A glutamate in a helix of the YbaY family lipoprotein lay at the center of the site where a 117-residue nanobody was modelled to bind. Around it were other charged side chains, a proline, and strands offering both nonpolar surface and exposed backbone. Every structure and every effect on binding described here was computed rather than measured.

Target sequence: MRSFLAPLVMIPALMAAACTTSPEPSSDTTEVRVTATYRERIMLPPGHTLTVRIEDVSRADAPSRVLAETRQPLDGRAPPYAVTLSVPNDEIDSRFEYAARAEIRDAAGALRFTTDTRHSVLTRGASNSADIVMVGVR

Starting nanobody: DVQLVESGGGVVQPGGSLRLSCVASGYTVSTSSNGWYRQAPGKEREKVAHINTYGRTKYADSAKGRFTISRDESKNTVYLQMNSLRPEDTAAYYCRAFYLPANALYWGQGTLVTVSS

Predicted structure:
Amino acid sequence: MRSFLAPLVMIPALMAAACTTSPEPSSDTTEVRVTATYRERIMLPPGHTLTVRIEDVSRADAPSRVLAETRQPLDGRAPPYAVTLSVPNDEIDSRFEYAARAEIRDAAGALRFTTDTRHSVLTRGASNSADIVMVGVR
Amino acid sequence: DVQLVESGGGVVQPGGSLRLSCVASGYTVSTSSNGWYRQAPGKEREKVAHINTYGRTKYADSAKGRFTISRDESKNTVYLQMNSLRPEDTAAYYCRAFYLPANALYWGQGTLVTVSS
């Protein structure tokens, strides 16, 4: 009589906890594309930073409210500079006015370039893009 | 660095109540667009509620009149008060934050809510 006893090995199923370390994509944001430039024929040294903001500018008697901001080192790159910001749709109200702004600061934090005109976005017939020609600050 | 930690999930009978909490660290809830999402087995994740930086709230039709989102800036915490719970509310609940100053989206790990008769 052949005795073949195969041991039944129960392998416990280990559920690997997959921790998502990066943000998941969302369809509930609106992208705003901003191209910022300046007309001066100069090269900015390393250490300069471009800051782009989308702001609620609806109340002239109150500080603007920032809806989106991004900062990037310029690393000696020449303009134009293109950035994209994501604005949560639940922060956008069709009754409000929103504007894009750009500025460049040097390594010491001193303002070198800024936005001097309003660049409307998102509402009131404005597109989801802005082309900003910044002005130099002395 | 940034974390959102949900708590307050559990097993509850139909008609019961739970309060979910989402404790944030590494960012400020007052400058974030905050929401609660849920995912039932075999279904896609869906938005349940949100509160924006202006303090305005919005709810999914399935949650209106039963759920309330709020935030407590002193505790850096977002809440979801869930009343009149139904078996179809059974899901993993996730908090989500869009932190406006960093233009960055964060998710919690989830807390399980089971509504069983």

Residues are numbered sequentially along each chain, not by an antibody scheme. In the starting model, the nanobody's CDR1 and CDR2 gathered around that glutamate, the target's E91, and its neighbor D90. CDR3 lay across the target's L67, L85, S86 and P88, while framework residues reached its E24 and D28. Each candidate carried one change and was compared with the current lead, initially the starting nanobody.

The first candidate carried Y54D in CDR2, where the tyrosine hydrogen-bonded to the target's D56 and rested against its R65 and F96. The change was predicted to destabilize the complex severely, and it was dropped. No reliable binding arrangement emerged. Aspartate probably failed because it removed the ring and brought a negative charge toward the target's own aspartate.

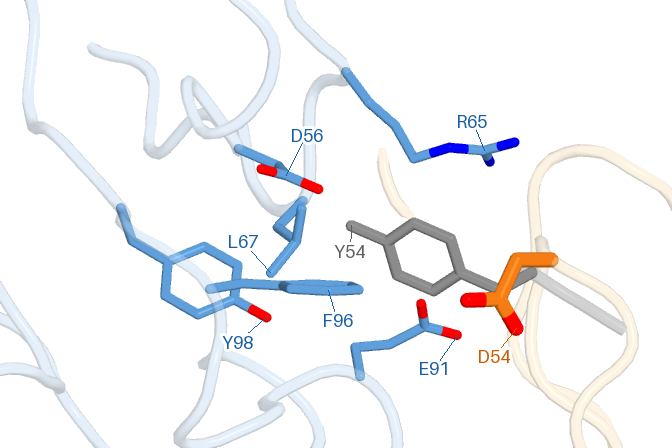
Y54D laid onto the earlier design's pose, with the old side chain in gray, the new one in orange, and target residues including D56, R65 and F96 in blue. Here and below, any dashes link polar atoms that lie close in one sampled model; the text follows the consensus of the predictions, so the two can differ.

In CDR3, F98L replaced a phenylalanine that lay against the target's T29, S86 and P88. This too was predicted to destabilize the complex, and phenylalanine stayed. The leucine variant could not be placed with confidence. A branched side chain may be a poor substitute for a flat ring beside proline, even though both are nonpolar.

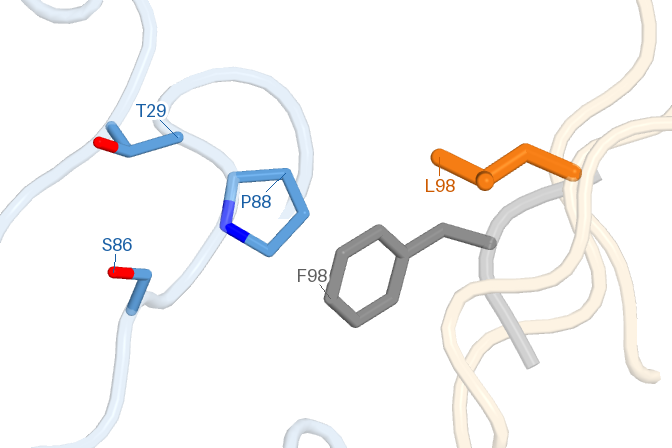
F98L beside the target's T29, S86 and P88.

P101Y altered a CDR3 proline that only grazed the target's E69. The prediction was a more stable complex, and this candidate became the current lead. The tyrosine settled against both V66 and E69 of the target, so the gain plausibly came from covering strand surface that the compact proline had left open.

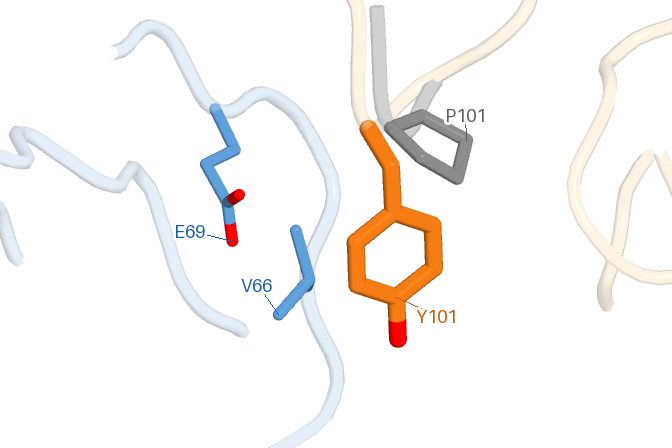
P101Y with the target's V66 and E69.

Next came S33G in CDR1, removing a small side chain that nestled against the target's P88 and E91. It was predicted to destabilize the complex and was not kept. Glycine retained only a faint contact with E91, and the nanobody's framework Y37 lost its hydrogen bond to the target's D28. The serine apparently supplied useful packing in this lead.

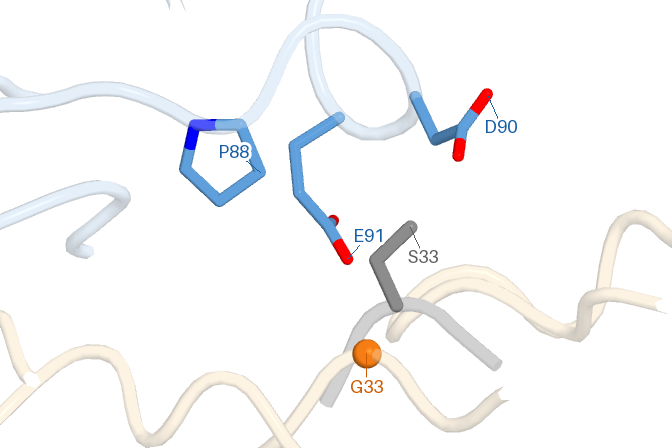
S33G near the target's P88, D90 and E91.

The CDR3 leucine changed in L100Y touched the target's L67, P88 and E91, and its backbone hydrogen-bonded to that of E69. With tyrosine the complex was predicted to be less stable, so the lead stood. The new residue kept the backbone bond and the contacts with L67 and E91, reached V66 and hydrogen-bonded to E91, but it left P88. Elsewhere, the nanobody's T53 lost a hydrogen bond to E91, and its Y37 and N103 lost contacts with the target's D28 and L85. The hydroxyl may have competed for the glutamate, gaining a bond at the expense of existing interactions.

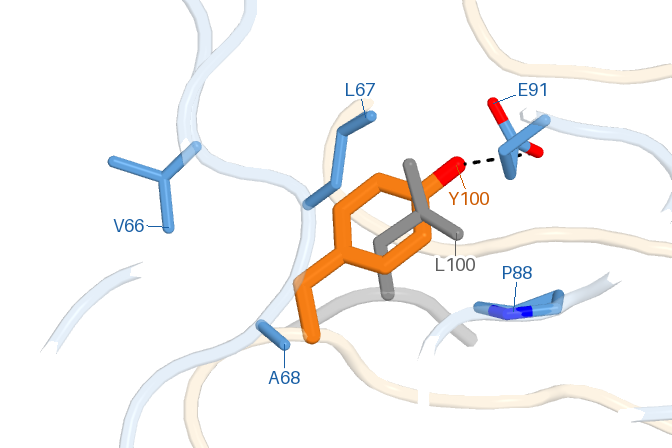
L100Y among the target's V66, L67, P88 and E91.

F98G removed the whole side chain of the CDR3 phenylalanine, which in the current lead contacted the target's P23, S86 and P88. A large destabilization was predicted, and the change was discarded. As with leucine, the model found no dependable placement. The heavier penalty was consistent with losing all the side-chain packing while also making the loop more flexible.

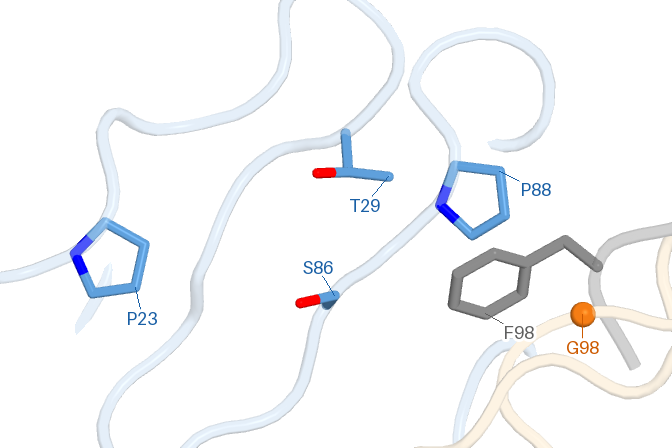
F98G with the target's P23, T29, S86 and P88.

T53S trimmed a methyl group from CDR2. The threonine had hydrogen-bonded to the target's R65 and E91 through both backbone and side chain, and had pressed against E91. Serine was predicted to stabilize the complex and joined Y101 in the current lead. It preserved the backbone bonds and the side-chain bond to E91, though not that to R65. The nanobody shifted, its S33 gaining a hydrogen bond to the target's D90 and its Y37 losing the one to D28. The contacts alone did not explain the gain, but a smaller residue may have seated more easily between the two charges.

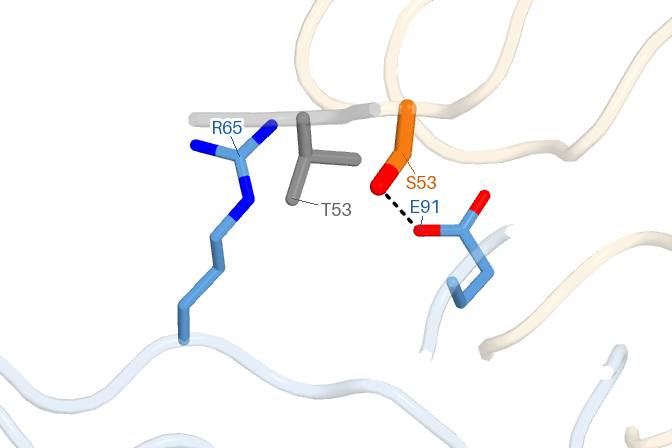
T53S beside the target's R65 and E91.

F98Y added a hydroxyl to the CDR3 ring that now rested on the target's S86 and P88. The change was predicted to destabilize the complex and was set aside. Yet tyrosine kept those contacts, reached the target's P23 and hydrogen-bonded to the backbone of S86. The nanobody's L105 also met the target's E24, although its S33 lost the bond to D90. These contacts gave no clear reason for the result; perhaps shielding the hydroxyl from water cost more than its new bond returned.

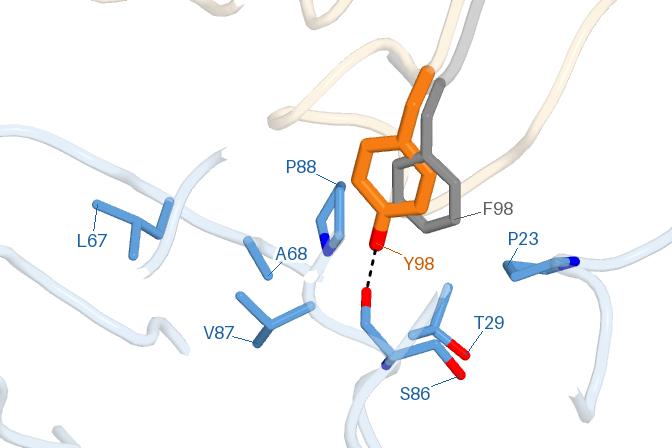
F98Y with target residues including P23, S86 and P88.

At the end of CDR3, Y106N replaced a tyrosine whose contact was with the target's C19. The predicted complex was far less stable, and tyrosine was retained. Asparagine made no lasting contact with the target, and the nanobody moved. Its S53 gained a hydrogen bond to the target's R65 and its R96 a salt bridge to E24, but its L100 came away from L67, P88 and E91. The tyrosine may therefore have mattered mainly by holding CDR3 in position.

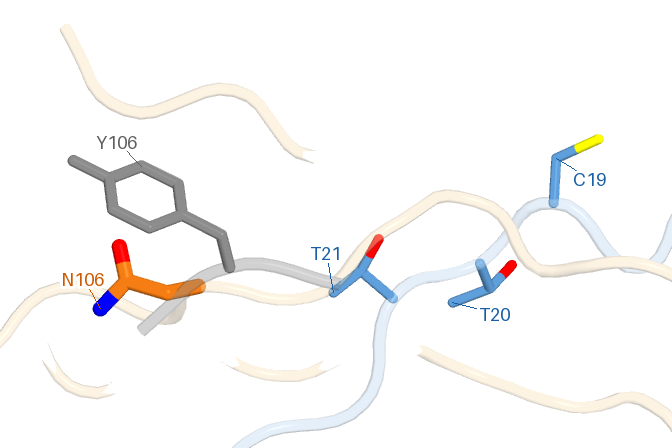
Y106N near the target's C19, T20 and T21.

L100F returned to the CDR3 leucine that sat against the target's L67, P88 and E91 and shared a backbone hydrogen bond with E69. Phenylalanine was predicted to stabilize the complex, and the current lead now carried F100 along with S53 and Y101. All of the leucine's contacts survived. The nanobody's S33 switched its hydrogen bond from the target's D90 to E91, its S53 gained one to R65, and its K58 formed a salt bridge with D90. The ring probably filled the space better without adding a competitor for E91, although tyrosine had been tried in an earlier lead and the comparison was imperfect.

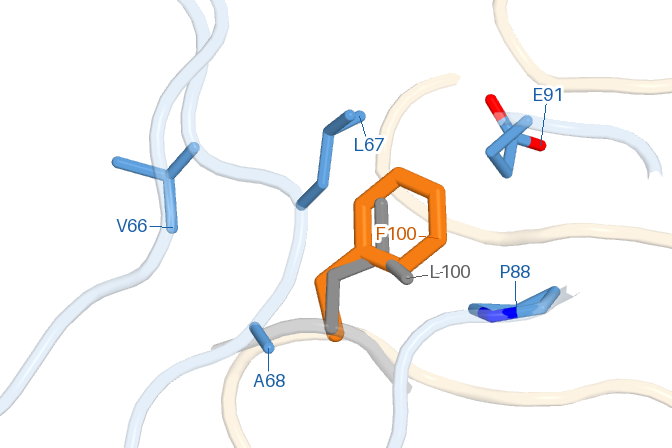
L100F among the target's V66, L67, P88 and E91.

S53R put arginine in place of the CDR2 serine, whose backbone and side chain now both hydrogen-bonded to the target's R65 and E91. It was predicted to destabilize the complex greatly and was rejected. Arginine lost those bonds, lay against the like-charged R65 and bonded instead to the backbone of the target's V66. As the nanobody shifted, CDR3 gained contacts with the target's A68 and E69, but S33 and N52 lost contacts around its P88, D90 and E91. Bulk and charge repulsion probably both contributed.

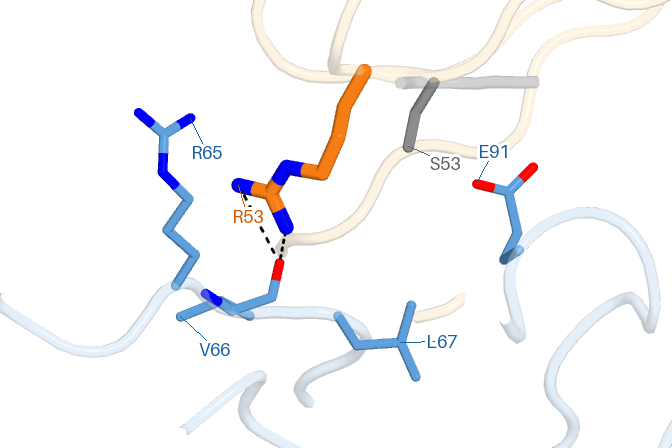
S53R with the target's R65, V66, L67 and E91.

S53N exchanged the same serine, bridging the target's R65 and E91, for a neutral amide. The prediction again showed destabilization, though less than with arginine, and serine remained. Asparagine hydrogen-bonded to both partners and pressed against E91, but the backbone bond to R65 disappeared and the nanobody shifted. Together with threonine and arginine, it suggested a position with little room for anything larger than serine.

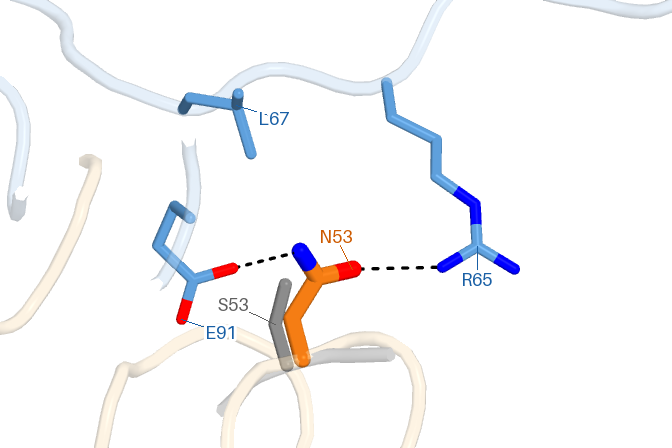
S53N beside the target's R65, L67 and E91.

The neighboring CDR2 asparagine, changed in N52Y, hydrogen-bonded to the backbone of the target's D90 and fitted against D90 and E91. A sharp loss of stability was predicted, leaving the lead unchanged. Tyrosine kept the hydrogen bond and the E91 contact, but the nanobody was displaced. Its R96 formed salt bridges with D90 and E91 and its F98 met E91, while its S33 left P88 and E91 and its H50 lost a hydrogen bond to D90. The ring was probably too bulky for the close fit around the helix.

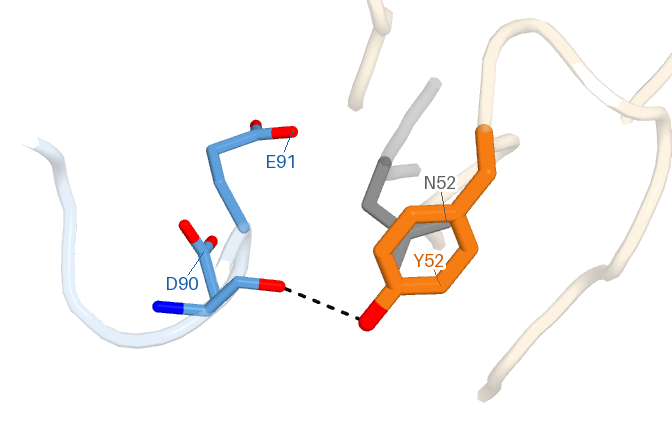
N52Y against the target's D90 and E91.

L105I rearranged the branching of a CDR3 leucine that leaned on the target's E24. Predicted stability was essentially unchanged, and the lead kept leucine. Isoleucine only brushed the target's T21, E24 and S26, while a shift brought the nanobody's F98 against T29. This peripheral contact seemed to depend little on exact shape.

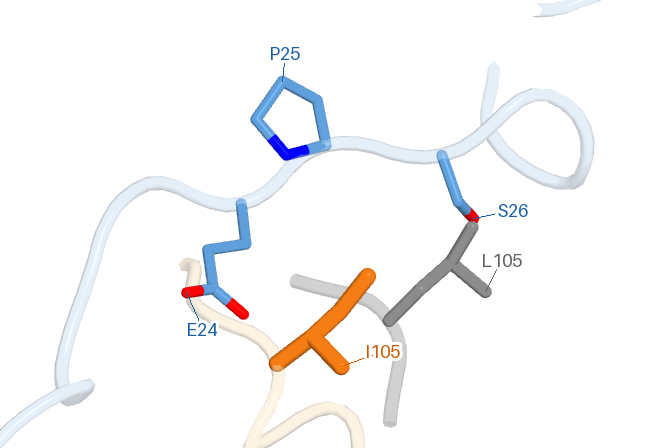
L105I near the target's E24, P25 and S26.

S33G was then tried in the current lead, where the CDR1 serine touched the target's P88 and E91 and also hydrogen-bonded to E91. This time the change was predicted neither to stabilize nor to destabilize the complex appreciably, and it was not adopted. Glycine again made only a light contact with E91, and the nanobody shifted. The contacts did not explain the difference from the earlier attempt, but the serine's value evidently depended on the surrounding sequence.

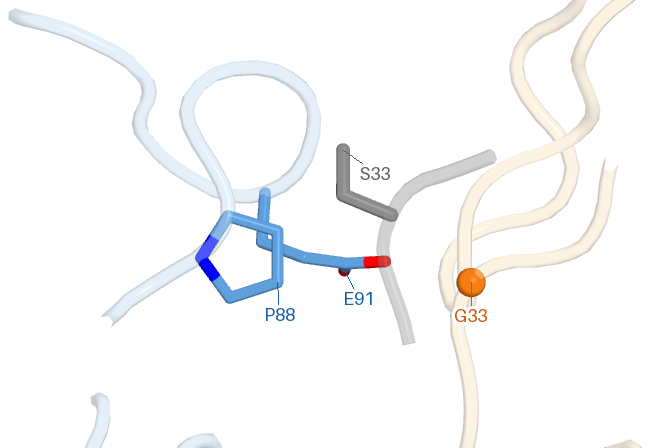
S33G beside the target's P88 and E91.

The best design overall combined T53S, L100F and P101Y. It was predicted to form a much more stable complex than the starting nanobody, with a confidently modelled interface.

Final nanobody: DVQLVESGGGVVQPGGSLRLSCVASGYTVSTSSNGWYRQAPGKEREKVAHINSYGRTKYADSAKGRFTISRDESKNTVYLQMNSLRPEDTAAYYCRAFYFYANALYWGQGTLVTVSS

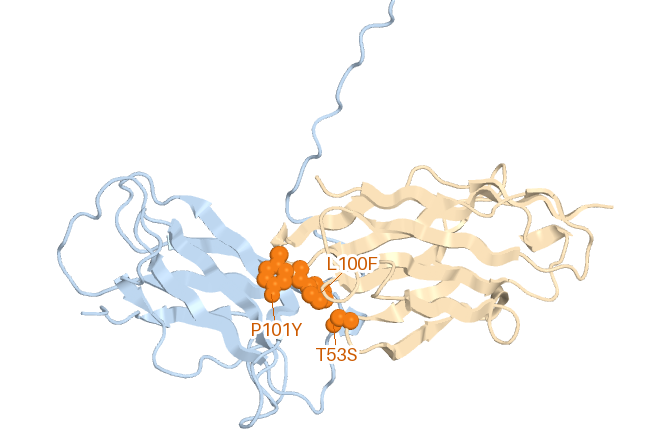
The whole final complex, with the target in pale blue, the nanobody in pale orange, and the side chains that differ from the start as orange spheres.

Against this target, the predictions favored compact polar residues around D90 and E91, with aromatic rings on the surrounding surface. In CDR2, that meant asparagine at 52, serine at 53 between the target's R65 and E91, and tyrosine at 54 toward its D56 and F96. The nanobody's K47, H50 and K58 met the target's D90, and its R96 paired with D28, although none of these was varied. In CDR3, the preferred residues were phenylalanine at 98 against the target's S86 and P88, phenylalanine at 100 against L67, P88 and E91, and tyrosine at 101 over V66 and E69. Tyrosine at 106 was worth keeping, while positions 105 and, in the improved design, 33 were more forgiving.

The predictions disfavored extra bulk at 52 or 53, positive charge beside the target's R65, and aspartate near its D56. They also argued against removing the ring at 98 or 106 and against tyrosine at 98 or 100. New hydrogen bonds and salt bridges did not by themselves raise predicted stability; the favored changes refined the fit while leaving the network around E91 largely intact.